A leucine on a loop of the target lay between two helices of a 69-residue minibinder, touched by both. Beside it, strands offered small hydrophobic side chains and a tyrosine, with charged residues nearby. The target was a PqqD family peptide modification chaperone from an Actinomycetes bacterium, or possibly one domain of it.

Target sequence: MMPFADEVVRSGFVPIPGASVVAAYLDDEAVLYDTSSRHSALLNRTSMVIWSGCDGRATVSEICARVARLFSLPSTAVEADVEAAIRRFGESGFLHGVDPAPEMVPPDS

Starting binder: MNEEELFKVLSFFLRYQVRNGTGDPDVIEELVFMVPALRKGNFEEAYESLQELIERDPEIRELYKKFVQ

In silico complex, binder last:
Amino acid sequence: MMPFADEVVRSGFVPIPGASVVAAYLDDEAVLYDTSSRHSALLNRTSMVIWSGCDGRATVSEICARVARLFSLPSTAVEADVEAAIRRFGESGFLHGVDPAPEMVPPDS
Amino acid sequence: MNEEELFKVLSFFLRYQVRNGTGDPDVIEELVFMVPALRKGNFEEAYESLQELIERDPEIRELYKKFVQ
């Protein structure tokens, strides 16, 4: 089963940081910590920059554009890295709102 | 100790705790909150919290001794 394939990282998706997640920015790296699950992760510079764009307002497309500007690369050159990082954030539990709508009780589909 | 030195200490300890994969989540949580406190200009809050952690945690205390050498 491929839960995070294209559905998670389409260009219009807006990554929302989990409500229990805090970030400590350490210049060239960052630490994410989830106070609910007590998981932590150390982010290298690229992942740190990507996470800083996950503010619950920017789309994946907008995050790619920002990363591309900061690294002086075309957006197409960073898309795979941005998508992979966002997928990892979601799989690690650091993103909120990545769950699909429940299928058992559809409102009117 | 000034803000820059405190930040370097906090950064070193937090990276150490997380990178090893064996860090105590209580210690990680305390360190994670000291960083934004320092960035907001709450130097005394962050400094006091670090000193309390050093007094309580032998591993942190040993790392601190090596760092300030």

Structures and outcomes alike were computed: a model's assessment of the predicted interface, rather than an experiment, settled each ranking. Every trial made substitutions in the working design, meaning the best binder so far.

Trial 1 changed F to N at position 7 and R to Y at position 15, both in the first helix. F7 had rested against target L26 and D27, while R15 had touched L26 and formed a salt bridge with target E29. The variant ranked far worse. N7 made no steady contact, Y15 shifted to target L42, and binder R19 also lost its bridge to E29. Uncovering L26 and losing the charge pairs could both have contributed.

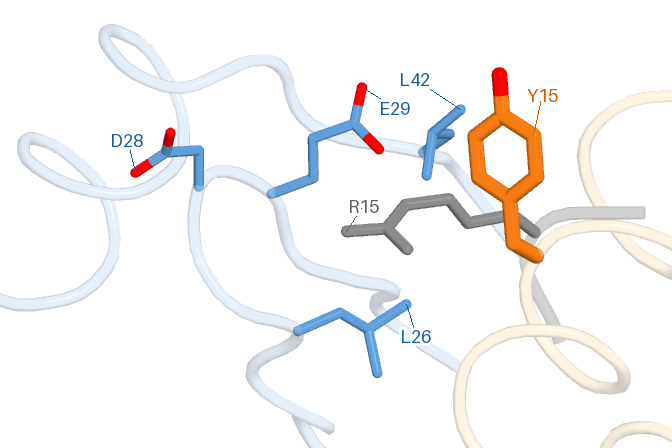
R to Y at position 15, with the old side chain gray, the new one orange, and target L26, D28, E29 and L42 blue. Throughout, dashed lines are the polar contacts of just the one model drawn; the discussion ignores those that don't recur across predictions.

Trial 2 combined R to V at position 15 with E to H at position 29, in the second helix. R15 had contacted target L26 and E29, and the binder's own E29 had packed against target Y33 and hydrogen-bonded to it. The ranking hardly moved, and the working design stayed. V15 met target L42, while H29 kept both interactions with Y33 and added target T35. The salt bridge from position 15 seemed dispensable, unless the histidine compensated.

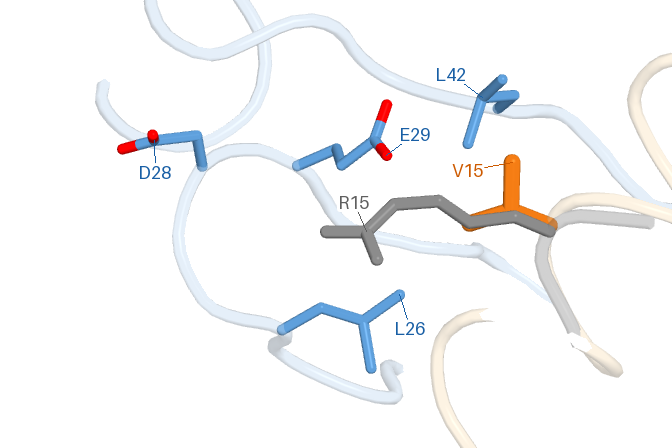
R to V at position 15, with target L26, D28, E29 and L42.

Trial 3 made D to F at position 26 and F to Y at position 33. The aspartate had paired with target R38, and the phenylalanine had covered target V22 and T35. This ranked about level and was not kept. F26 lay against R38, the new tyrosine retained only V22, and binder R39 gained a salt bridge to target D27. Gains and losses may have cancelled.

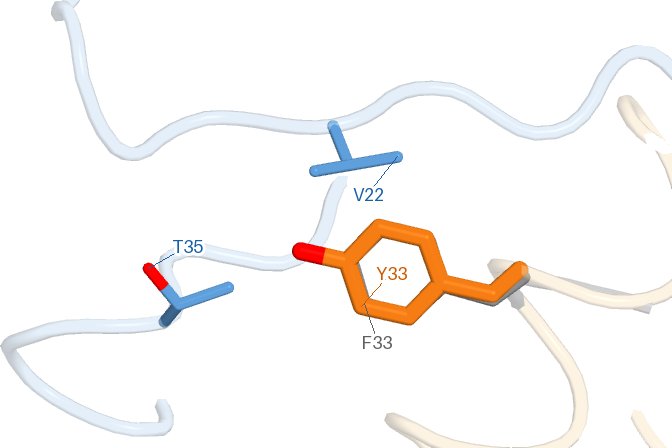
F to Y at position 33, with target V22 and T35.

Trial 4 introduced I to R at position 28, E to R at position 29 and V to W at position 35. Binder I28 and E29 had leaned on target Y33, and V35 on target A24 and L26. The design ranked far lower and could not be placed reliably on the target. Added positive charge near target R38, or the tryptophan's bulk, might have been responsible.

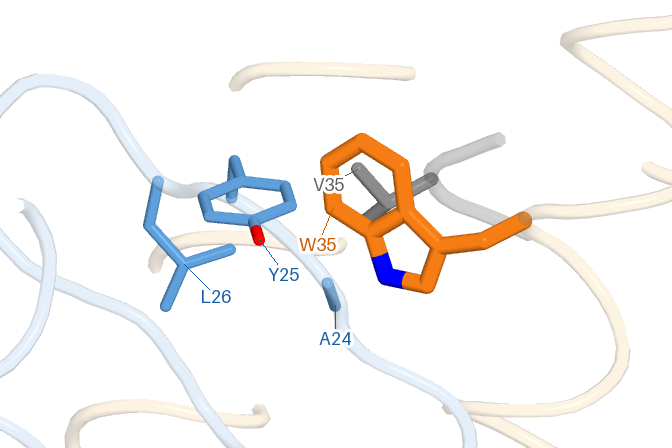
V to W at position 35, with target A24, Y25 and L26.

Trial 5 changed S to T at position 11, L to Y at position 14 and R to K at position 39. S11 had touched target L26, L14 had touched L26 and V31, and R39 had hydrogen-bonded to the backbone of target Y25. Together these were expected to hurt badly. No dependable arrangement emerged, so contacts could not explain the result, though tyrosine may have crowded the leucine's space.

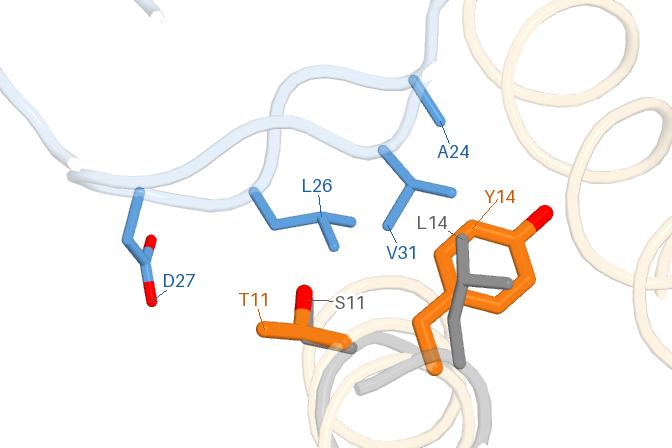
L to Y at position 14 and S to T at position 11, with target A24, L26, D27 and V31.

Trial 6 made R to K at position 19, V to A at position 32 and M to A at position 34. R19 had bridged to target E29 and touched L42, V32 had met target V22 and Y33, and M34 had no steady partner. The variant ranked better and became the working design. K19 kept only L42, A32 kept only Y33, and A34 remained unengaged. Elsewhere, binder R15 reached target L42, P36 reached target A24, and the P25 backbone hydrogen-bonded to target R38. Smaller side chains perhaps let the helices settle differently, but no substitution was isolated.

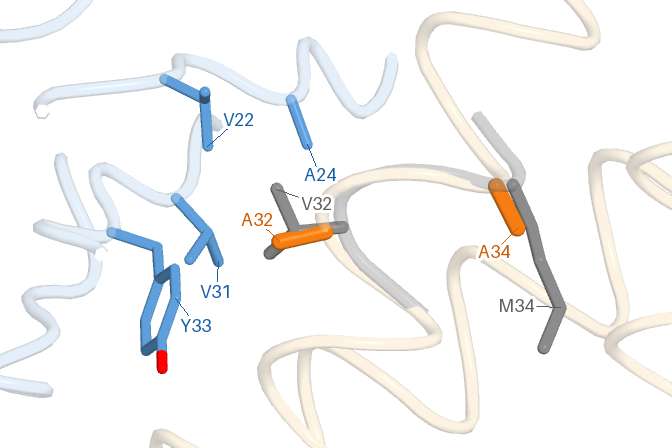
V to A at position 32 and M to A at position 34, with target V22, A24, V31 and Y33.

Trial 7 paired V to E at position 18 with K to W at position 19. V18 had nestled among target V31, S40, A41 and L42, and K19 had touched L42. The pair ranked far worse, leaving the binder's placement uncertain. Burying a charge in the valine's largely nonpolar niche was a plausible cause, although the tryptophan could have shared the blame.

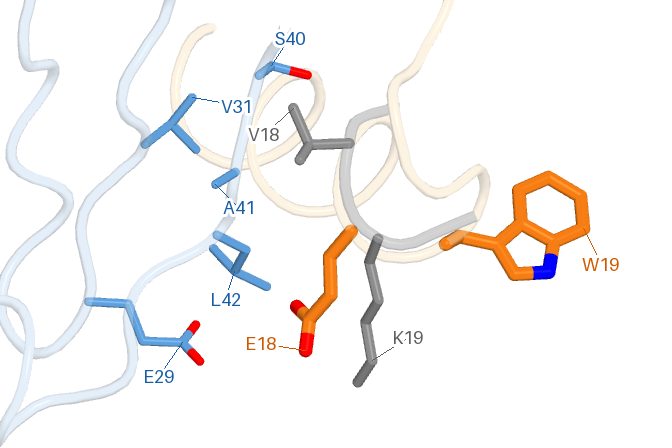
V to E at position 18 and K to W at position 19, laid onto the earlier design's pose, with target E29, V31, S40, A41 and L42.

Trial 8 changed Q to E at position 17 and P to I at position 36. Q17 had made no steady contact, and P36 had touched target A24. This ranked higher, and both substitutions were carried forward. E17 stayed out of contact, while I36 spread across target V22, A23 and A24. The P25 backbone bond and A32's contact with target Y33 disappeared. Broader hydrophobic coverage, or a helix freed of proline, could explain the gain, though E17 may have contributed.

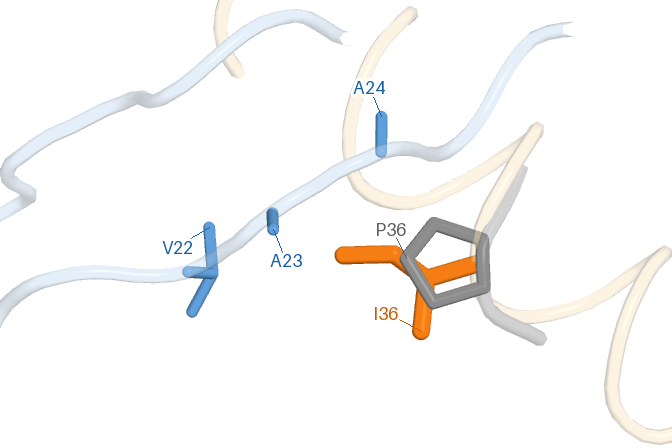
P to I at position 36, with target V22, A23 and A24.

Trial 9 made P to L at position 25 and D to E at position 26. Both old residues had engaged target R38, the proline by packing and the aspartate by a salt bridge. The result ranked lower. L25 still lay against R38, but E26 only grazed it, suggesting that the longer acid held its charge in a less useful place.

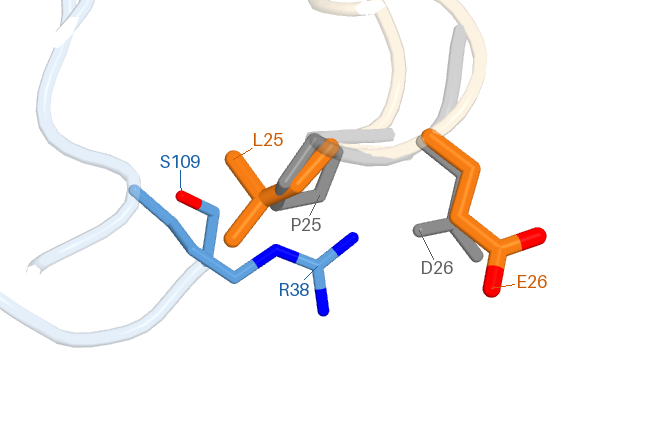
P to L at position 25 and D to E at position 26, with target R38 and S109.

Trial 10 combined E to M at position 29, V to F at position 35 and R to M at position 39. Binder E29 by now bridged to target R38 besides bonding to Y33. V35 had touched target A24 and L26, and R39 the target's Y25 backbone. The ranking fell far lower. M29 kept only packing on Y33, F35 added Y25, and M39 disengaged, while binder F7, F33 and I36 each lost some contact. Methionine could not replace the polar links, and the larger ring may have displaced its neighbours.

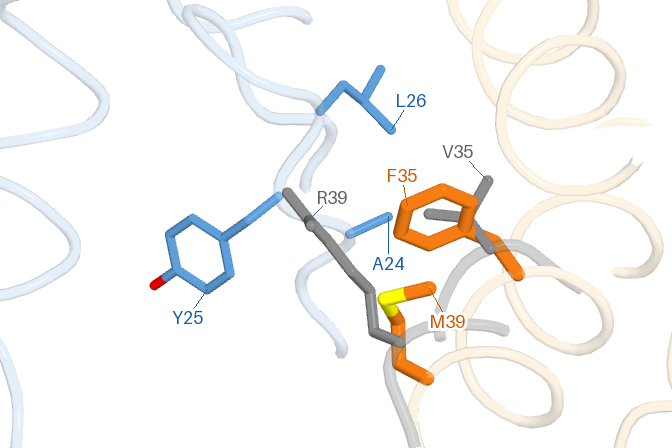
V to F at position 35 and R to M at position 39, with target A24, Y25 and L26.

Trial 11 brought L to A at position 14, E to Y at position 29 and I to L at position 36. On the target, the leucine had touched V31, the glutamate Y33 and R38, and the isoleucine V22 through A24. These were expected to hurt greatly. A14 traded V31 for target L26, Y29 met target Y33 and T35 without polar bonds, and L36 merely brushed the strand. Looser packing on both helices probably mattered.

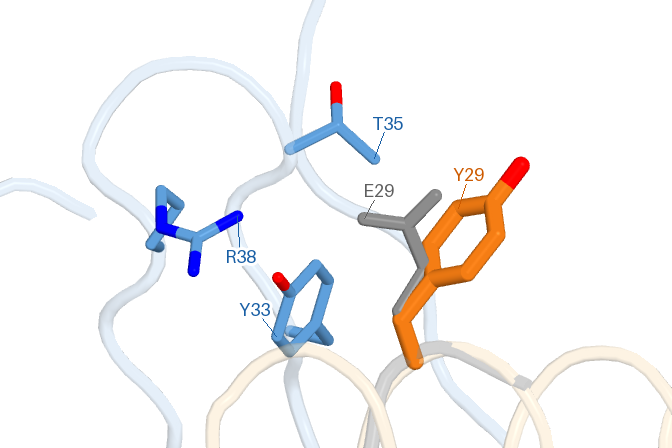
E to Y at position 29, with target Y33, T35 and R38.

Trial 12 changed F to R at position 7, V to L at position 18 and A to Y at position 32. F7 had covered target L26 and D27, V18 had filled its niche by target V31, and A32 had scarcely reached target A24. The variant ranked far worse. R7 only skimmed D27, and L18 lost target S40 and A41. Y32 packed broadly, but binder I28, F33 and I36 lost contacts. As in trial 1, removing F7 may have been costly.

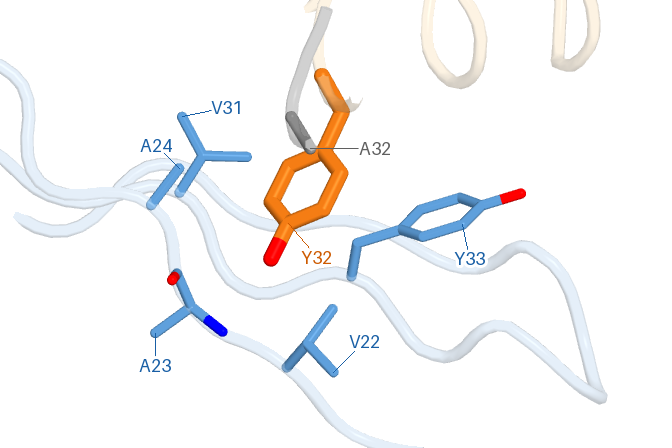
A to Y at position 32, with target V22, A23, A24, V31 and Y33.

Trial 13 made A to F at position 32 and I to S at position 36. A32 had grazed target A24, while I36 had covered V22 through A24. This ranked worse. F32 took over that stretch and reached target V31 and Y33, but S36 lost touch, binder F33 left V22, and V35 left A24. Bulk at position 32 apparently could not stand in for the isoleucine.

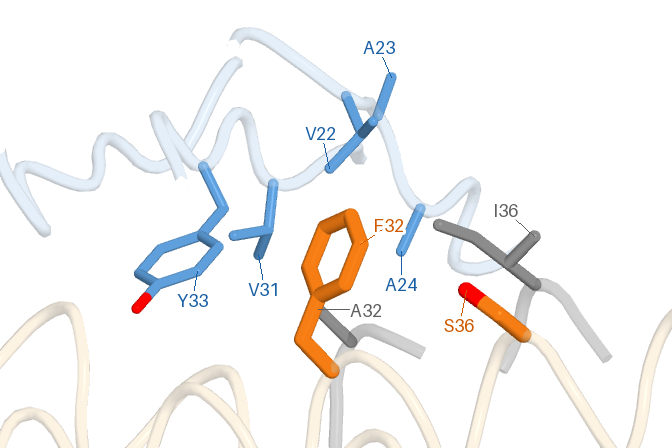
A to F at position 32 and I to S at position 36, with target V22, A23, A24, V31 and Y33.

Trial 14 joined L to M at position 14 with P to Q at position 25. The old residues had rested on target V31 and R38, respectively. The design ranked lower. M14 added target L26 and Q25 bonded to the R38 backbone, while binder I36 lost target A24. These mixed changes did not clearly explain the decline.

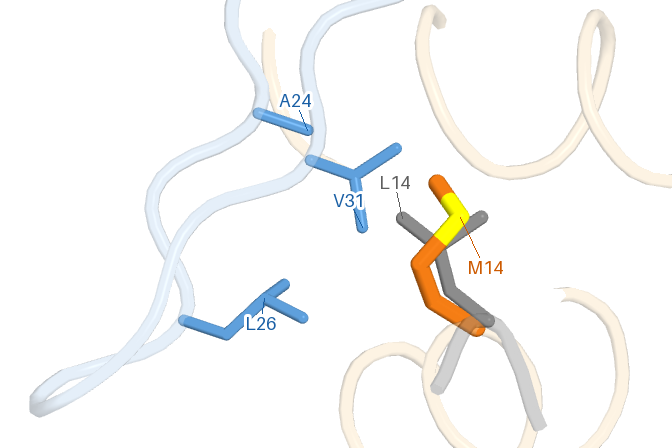
L to M at position 14, with target A24, L26 and V31.

Trial 15 changed E to L at position 29 and R to M at position 39. The glutamate had held target Y33 and R38, and the arginine the target's Y25 backbone. The substitutions were expected to hurt. L29 kept only packing on Y33, and M39 had no steady partner, again implicating the polar links. The milder fall than in trial 10 hinted that F35 had added harm there, though position 29 also differed.

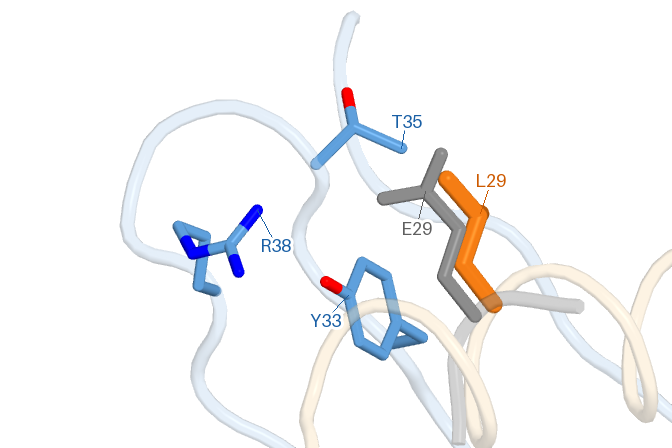
E to L at position 29, with target Y33, T35 and R38.

Trial 16 made I to V at position 28, V to L at position 35 and R to V at position 39. On the target, I28 had touched Y33, V35 had touched A24 and L26, and R39 had bonded to Y25. The variant ranked worse. V28 preserved its contact, but L35 lost L26 and V39 disengaged, making those two the likelier causes.

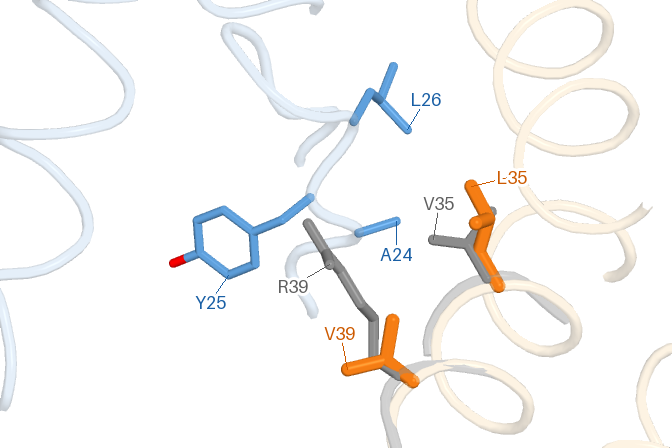
V to L at position 35 and R to V at position 39, with target A24, Y25 and L26.

Trial 17 combined K to E at position 19, D to Q at position 26 and E to D at position 29. K19 had touched target L42, both acids had paired with target R38, and the glutamate had also bonded to target Y33. This ranked far lower, with no trustworthy placement. Weaker pairing with R38, or repulsion between binder E19 and target E29, might have been the reason.

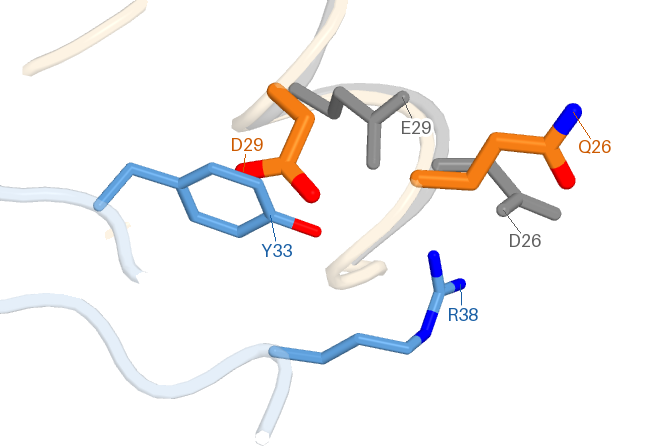
E to D at position 29 and D to Q at position 26, laid onto the earlier design's pose, with target Y33 and R38.

The best design overall came from trial 8 and carried K19, A32 and A34 from trial 6, plus E17 and I36. It ranked far better than the start, and its interface was predicted with confidence.

Final binder: MNEEELFKVLSFFLRYEVKNGTGDPDVIEELAFAVIALRKGNFEEAYESLQELIERDPEIRELYKKFVQ

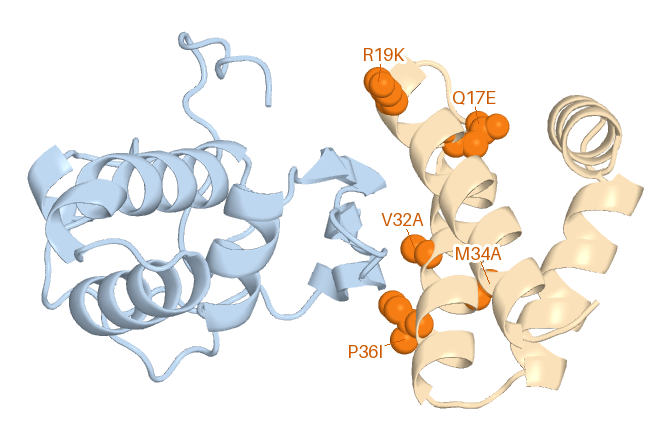
The whole final complex, with the target pale blue, the binder pale orange and side chains that differ from the start as orange spheres.

The predictions favored closely fitted hydrophobic contacts supported by polar links, although substitutions always came in groups, so each preference remained an inference. On the first helix, that meant aromatic F7 against target L26 and D27, leucine at position 14 against target V31, and compact V18 among target V31, S40, A41 and L42. On the second, it meant a small residue at position 32, branched V35 and I36 over the target stretch from V22 to L26, nonpolar I28 against target Y33, and an aromatic at position 33 against target V22.

The favored polar links ran from binder D26 to target R38, from binder E29 to target Y33 and R38, and from binder R39 to the target's Y25 backbone. Histidine appeared tolerable at position 29, where it kept the hydrogen bond. The predictions went against designs that replaced F7 with a polar residue, charged position 18, enlarged position 32 or 35, or gave up the hydrogen bonds at positions 29 and 39, even when a new side chain touched more of the target.